Side-chain changes in a helical minibinder against UPF0102 protein AXF11_02725

The starting design was a 74-residue helical minibinder that could not be placed reliably on its target, the UPF0102 protein AXF11_02725, so none of its residues had dependable contacts. All structures and effects on binding described here came from computational prediction of the complex and its interface, and none was measured.

Target sequence: MGKLRNNREIGFKYEEIAKKYLILRGLTYVESNFSSRYGEIDLIFKDVKNGEMLVFVEVKYRKNDFFGKAIEMVTKEKQNKILATSQVYILKNKWNSGIRYDIIGIDSFSNNIRWIKNAF

Starting design: FTLEDYLNVYRVVKNHKKWNEQLLKEVKEAKGKMSKEEYKEELKDAKRRLRTAKVWLGISIGMLKEFIEEEARQ

Predicted complex (target, then binder):
Amino acid sequence: MGKLRNNREIGFKYEEIAKKYLILRGLTYVESNFSSRYGEIDLIFKDVKNGEMLVFVEVKYRKNDFFGKAIEMVTKEKQNKILATSQVYILKNKWNSGIRYDIIGIDSFSNNIRWIKNAF
Amino acid sequence: FTLEDYLNVYRVVKNHKKWNEQLLKEVKEAKGKMSKEEYKEELKDAKRRLRTAKVWLGISIGMLKEFIEEEARQ
Repeated sequence: MGKLRNNREIGFKYEEIAKKYLILRGLTYVESNFSSRYGEIDLIFKDVKNGEMLVFVEVKYRKNDFFGKAIEMVTKEKQNKILATSQVYILKNKWNSGIRYDIIGIDSFSNNIRWIKNAF
Repeated sequence: FTLEDYLNVYRVVKNHKKWNEQLLKEVKEAKGKMSKEEYKEELKDAKRRLRTAKVWLGISIGMLKEFIEEEARQ
């Protein structure tokens, strides 16, 4: 119980760091932690500079990782869950423009942040 | 939700796939403008993104089929 709650609180911390980072980099925040029966999406943004894109963001934080291979941060199974959940989001919100999937990777030791656009 | 709502989702997904097809074309056209190693990696990445977009399209079609089957039962 305490271990699971502590991990969730750590996850919220890094999601908040990613959220602030993306806002400062010009994305428009929409919402966090959208869920469906297929899975969950950490953060949703709009990128109005590049043709009004809906941006679905997965936040990863890892110890001692310098992000050599961004795609390996999110498994194919997790990617498919995000893809299905984003489809539910598009349905509910009647979105009709472009979309993309980004990863924010955070190195918990250095606090270095890597933003991988169109990661999958 | 209506049939048109599901068709809208399908169109969004299909346009995303088209965008990734264009990306792959642009990478191939840029072959001589980067090192051989850089080209190989960019090509691999563009192909992977297109494969992911195809998976997403399949999910969209599945949801549309499920909706149509549910409507046919009424």

Each design made one change to the template, meaning the best design up to that point, and was compared with it. All changes were in the binder.

The first design, Y6I, replaced Tyr6 in the first helix with a smaller, branched aliphatic residue. What the tyrosine touched was unknown. Predicted affinity decreased, and the binder's position remained uncertain, so no particular contact could account for the loss.

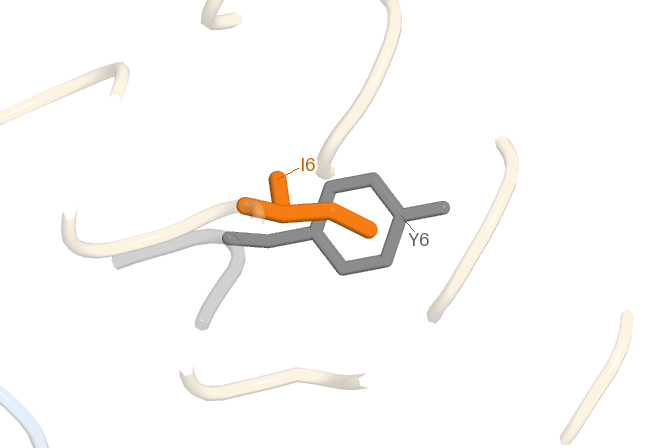
Y6I is shown with the old binder laid onto the new pose, the old side chain gray and the new one orange; target residues, blue in close-ups, were too distant to be drawn here. Throughout, dashed lines are the polar contacts of just the one model drawn; the text counts only contacts that most of the models share.

D5E lengthened the neighboring Asp5, also without known partners, by one methylene group while keeping its negative charge. The calculation disfavored this design. No contacts could be assigned to the glutamate, but the result suggested that charge alone did not describe what this position needed.

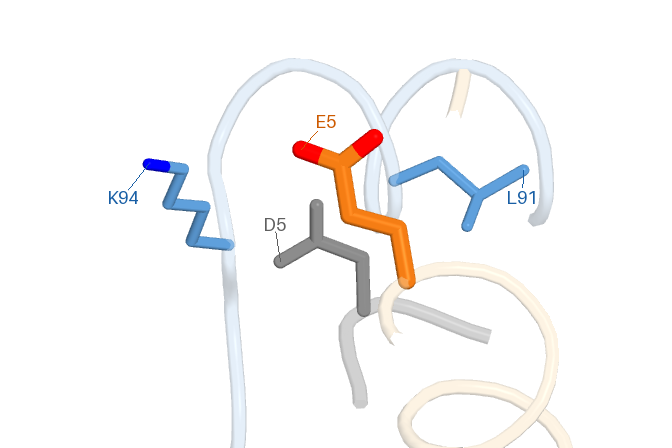
D5E is shown with target residues Leu91 and Lys94.

In N8M, the small polar Asn8 of the first helix, whose contacts were undefined, became a flexible, nonpolar methionine. By the model, this design was less likely to bind. The complex was again too uncertain to show why.

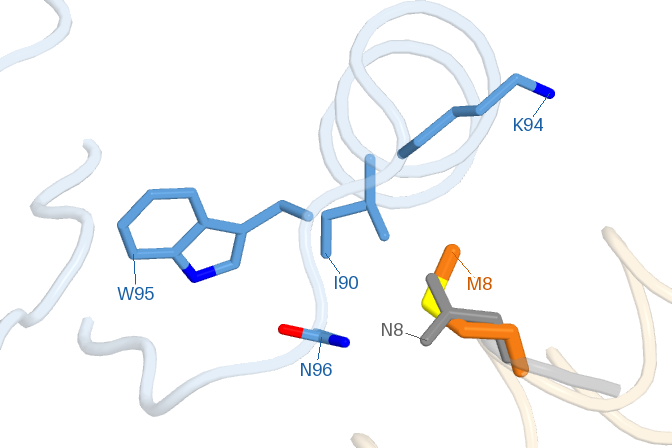
N8M is shown with target residues Ile90, Lys94, Trp95 and Asn96.

Y6V returned to Tyr6 and substituted valine, which is one carbon smaller than isoleucine. The design was expected to be a weaker binder, and its placement stayed unresolved. Both substitutes lacked the ring and hydroxyl of tyrosine, and either feature may have mattered.

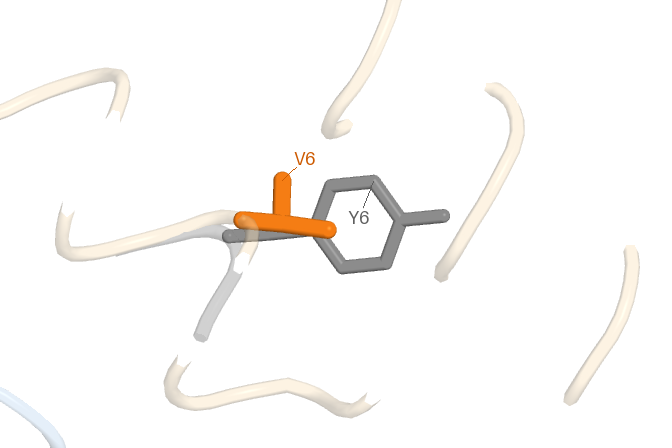
Y6V is shown with the old binder laid onto the new pose and no target residue near enough to draw.

V12S put a small hydroxyl-bearing side chain in place of Val12, a first-helix residue with no established partners. Predicted affinity fell. There were no trustworthy contacts to interpret, although serine offers less nonpolar surface than valine, which could have been the cost.

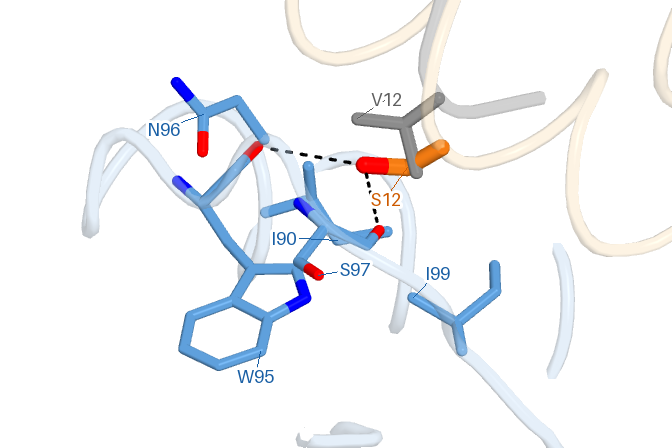
V12S is shown with target residues Ile90, Trp95, Asn96, Ser97 and Ile99.

F1W enlarged the aromatic side chain of Phe1, in the loop at the binder's amino terminus, where the contacts were likewise unknown. The change was disfavored by the calculation. The orientation of the binder was still in doubt, leaving it unclear whether the larger ring system or its polar NH group was responsible.

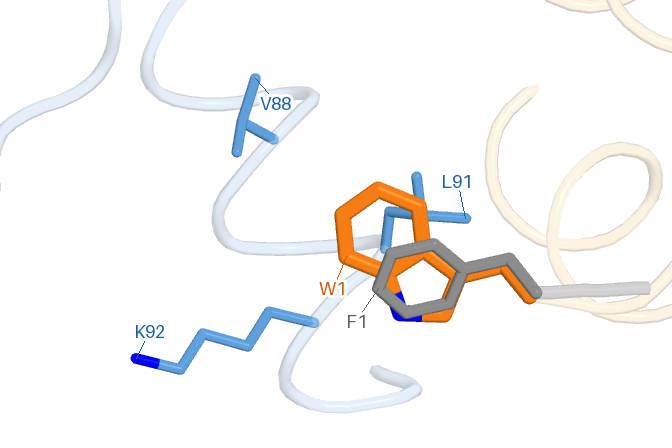
F1W is shown with target residues Val88, Leu91 and Lys92.

Y6M exchanged Tyr6 for methionine, which is unbranched and generally well suited to helices. The model rated this design less likely to bind and gave it no dependable placement. The poor helix-forming tendency of a side chain such as valine's therefore could not explain all three results at this position. Loss of something specific to tyrosine was the simpler inference.

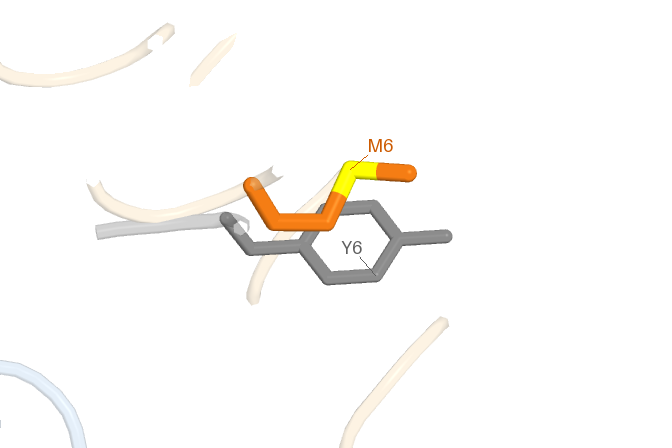
Y6M is shown with the old binder laid onto the new pose, without any target residue in drawing range.

D5K reversed the charge of Asp5 and lengthened the side chain considerably. A weaker binder was predicted. The lysine's partners could not be identified, and since glutamate had also been disfavored, length may have counted as well as charge.

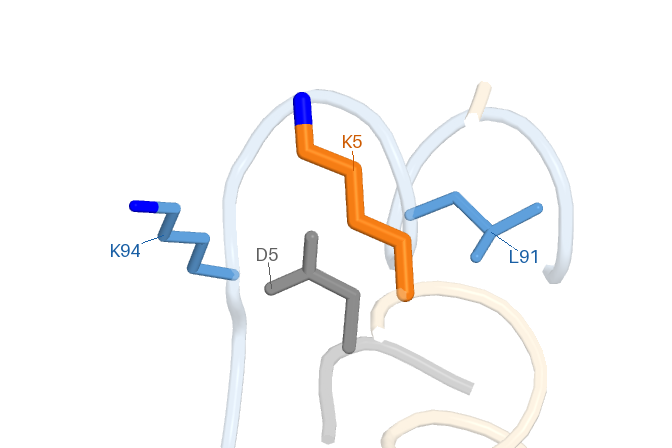
D5K is shown with target residues Leu91 and Lys94.

D5I instead made the same aspartate an uncharged, branched hydrophobic residue. Predicted affinity decreased, with the complex still poorly defined. Acidic, basic and nonpolar replacements had now all fared worse, suggesting a preference for a carboxylate on a short side chain.

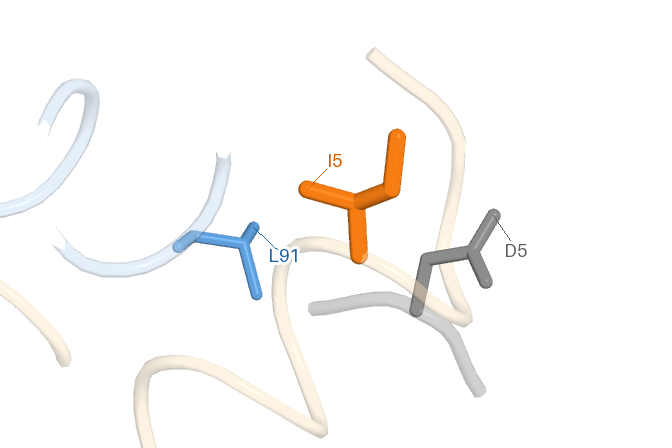
D5I is shown with target residue Leu91 and the old binder laid onto the new pose.

In the second helix, T52R replaced Thr52, whose contacts were undetermined, with a long, positively charged arginine. Predicted affinity was about the same, and the binder remained without a clear position from which to explain this tolerance. The starting design was still the template.

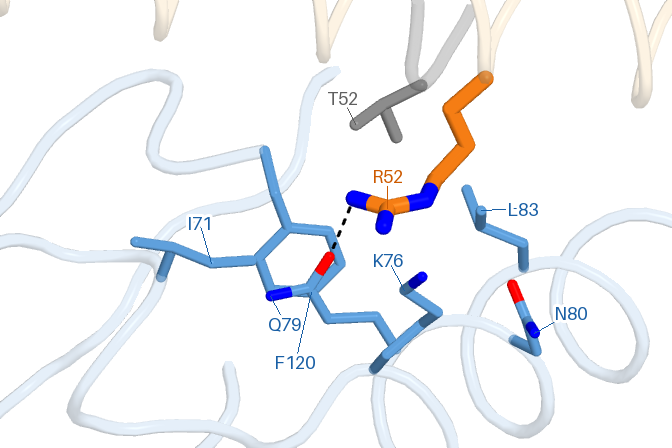
T52R is shown with target residues Ile71, Lys76, Gln79, Asn80, Leu83 and Phe120.

N20Q extended Asn20 of the first helix, which had no assignable partner, by one methylene group while keeping its amide. Predicted affinity increased greatly. The binder now took up a well-defined position, in which Gln20 formed a hydrogen bond with Asn118 in a target loop. The extra reach plausibly allowed the two amides to meet, although the uncertainty of the earlier complex meant that the whole gain could not be assigned to this bond. N20Q was carried forward as the new template.

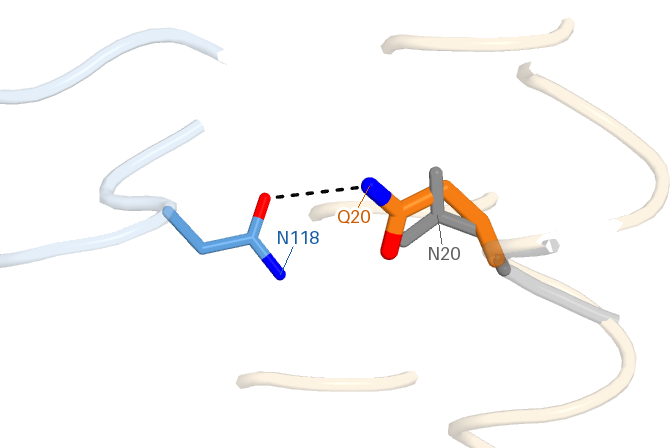
N20Q is shown with target residue Asn118.

M63F introduced an aromatic ring in the second helix, where Met63 had rested against target Gln87. The calculation neither favored nor disfavored it. Phe63 kept the contact with Gln87 and also reached target Tyr38 and Val88, so touching more of the target evidently brought no net benefit here. The template retained methionine.

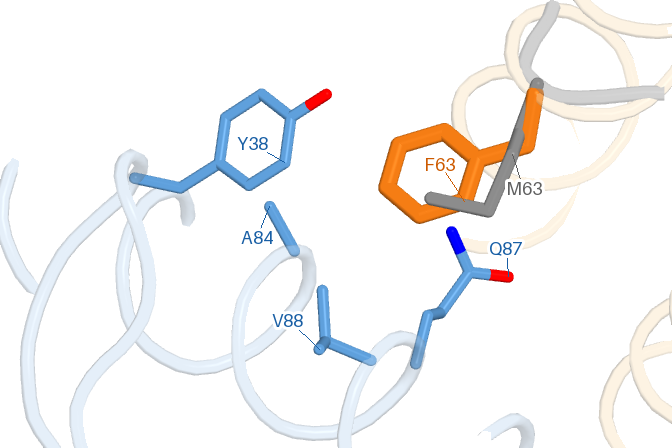
M63F is shown with target residues Tyr38, Ala84, Gln87 and Val88.

W56A reduced Trp56, in the second helix, to a methyl side chain. The tryptophan had lain against target Leu83, Ile90, Ile99 and Tyr101 and had made hydrogen bonds to target Gln87 and the backbone of Leu83. The design was expected to be a stronger binder. Ala56 still touched Leu83, and its backbone made a hydrogen bond to Gln87. Elsewhere, binder Val13 and Ile59 gained contact with target Gln87, and binder Val55 met target Leu83, while binder Met63 lost its contact with Gln87. The bulky indole, despite its many interactions, had probably kept the surrounding binder residues from settling against this target helix. The template now carried both N20Q and W56A.

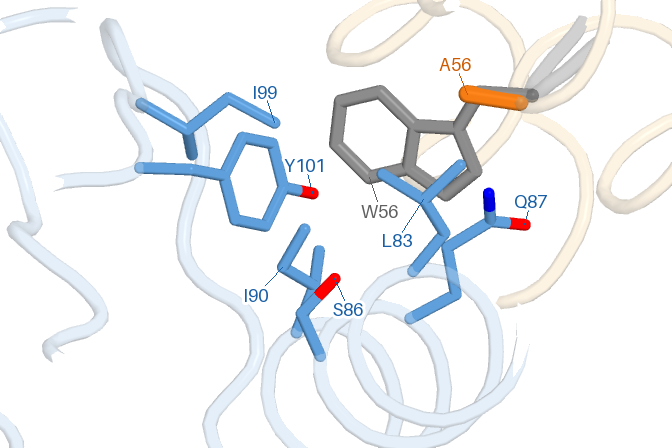
W56A is shown with target residues Leu83, Ser86, Gln87, Ile90, Ile99 and Tyr101.

Q22K placed a positive charge in the first helix at Gln22, which had no persistent interaction with the target. The design was about as likely to bind, by the model, and was not adopted. Lys22 found no lasting partner either, as would be expected for a position outside the interface.

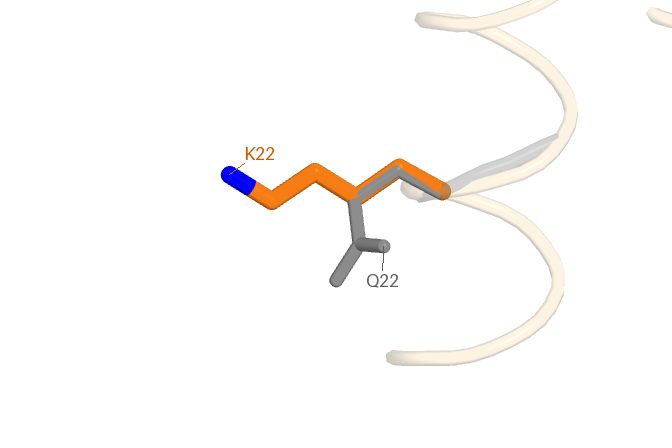
Q22K is shown with no target residue close enough to appear.

N8D converted the amide of Asn8 into a carboxylate of similar size. In the template, this asparagine made a hydrogen bond to the backbone of target Trp95. Predicted affinity was essentially unchanged. Asp8 made no consistent contact, perhaps because its side chain could not donate a hydrogen bond. However, binder Ile59 now touched target Leu83, and binder Met63 touched target Tyr38 and Ala84. Either the lost bond contributed little or the new packing made up for it. Asn8 stayed in the template.

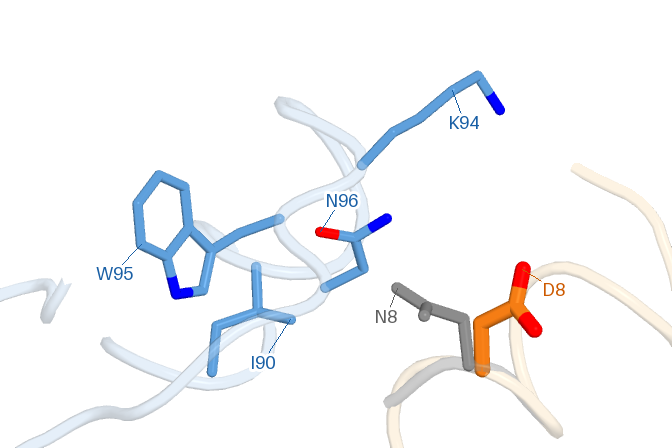
N8D is shown with target residues Ile90, Lys94, Trp95 and Asn96.

A56G removed the methyl group of Ala56, the residue that touched target Leu83 and bonded through its backbone to target Gln87. The calculation showed no clear preference between the two designs. Gly56 kept the backbone hydrogen bond but lost the contact with Leu83, which binder Ile59 picked up. This supported the inference that the benefit at position 56 came from removing bulk more than from the alanine methyl itself. Alanine was retained.

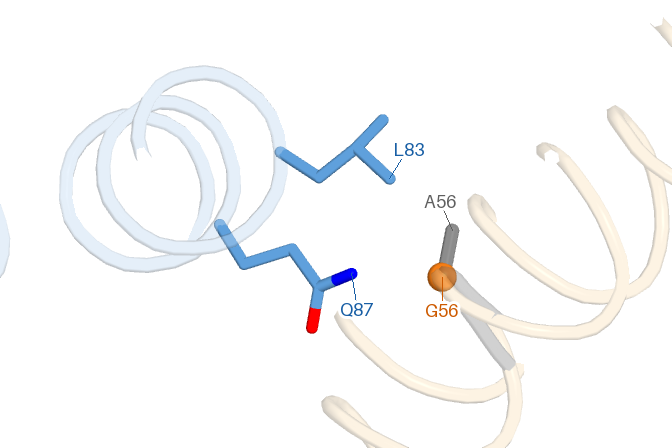
A56G is shown with target residues Leu83 and Gln87.

R49A shortened Arg49 of the second helix, which had lain against target Asn118 and Phe120, and removed its charge. The design was expected to bind about as well as the template. Ala49 only grazed Asn118 and no longer reached Phe120, while binder Ile59 again gained contact with target Leu83. The arginine's packing thus appeared dispensable or readily compensated. The change was not carried forward.

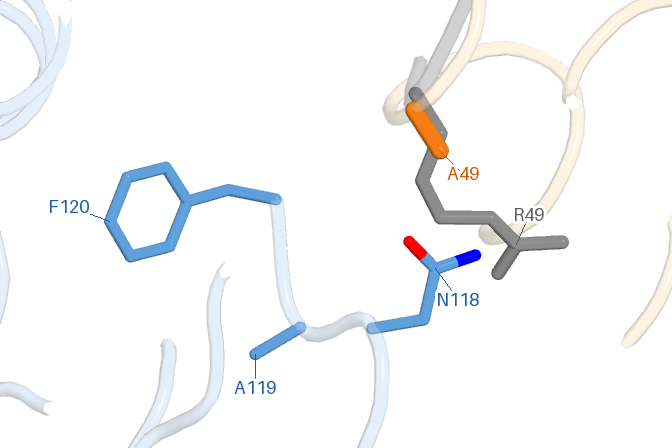
R49A is shown with target residues Asn118, Ala119 and Phe120.

The best design overall carried N20Q and W56A. Its interface was predicted with confidence, and it was expected to be a far stronger binder than the starting design.

Final design: FTLEDYLNVYRVVKNHKKWQEQLLKEVKEAKGKMSKEEYKEELKDAKRRLRTAKVALGISIGMLKEFIEEEARQ

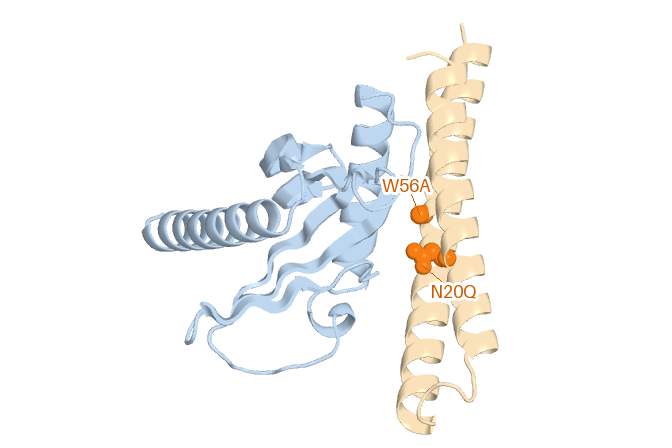
The whole final complex is shown with the target pale blue, the binder pale orange and the side chains changed by N20Q and W56A as orange spheres.

Taken together, the predictions favored a binder with two helices presenting compact side chains to the target surface around Leu83, Gln87, Ile90 and Leu91. At the binder's amino terminus, they favored Phe1, which in the final complex lay against target Leu91 and Lys92, and Tyr6, which also met Leu91. The short acidic Asp5 formed a salt bridge with target Lys94, and the nonpolar Val12 contacted target Ile90, Asn96 and Ile99. These contacts offered plausible reasons for the losses at those positions, though the changes had been made in a design whose placement was uncertain. Farther along the first helix, the calculation strongly preferred glutamine to asparagine at position 20, within hydrogen-bonding reach of target Asn118. On the second helix it preferred a small residue at position 56, with binder Thr52, Val55 and Ile59 packing around it.

Other parts of the final interface were never varied, so their preferences remained untested. Binder Val9 and Val13 contacted target Gln87, which also bonded to the backbone of binder Ser60. Binder His16 bonded to the backbone of target Ile99, Trp19 lay against target Met53, Arg100 and Asn118, and Arg48 touched target Ile71. Binder Glu41 and Glu66 formed salt bridges with target Lys69 and Arg37, respectively.

The changes tried at binder positions 22, 49, 52 and 63 made little difference, as did aspartate at position 8. The predictions argued against tryptophan at position 1 or 56, replacing Asp5, an aliphatic residue at position 6, methionine at position 8 and serine at position 12. They favored keeping the aromatic, acidic and nonpolar contacts near the amino terminus, with the longer amide at position 20 and little bulk at position 56.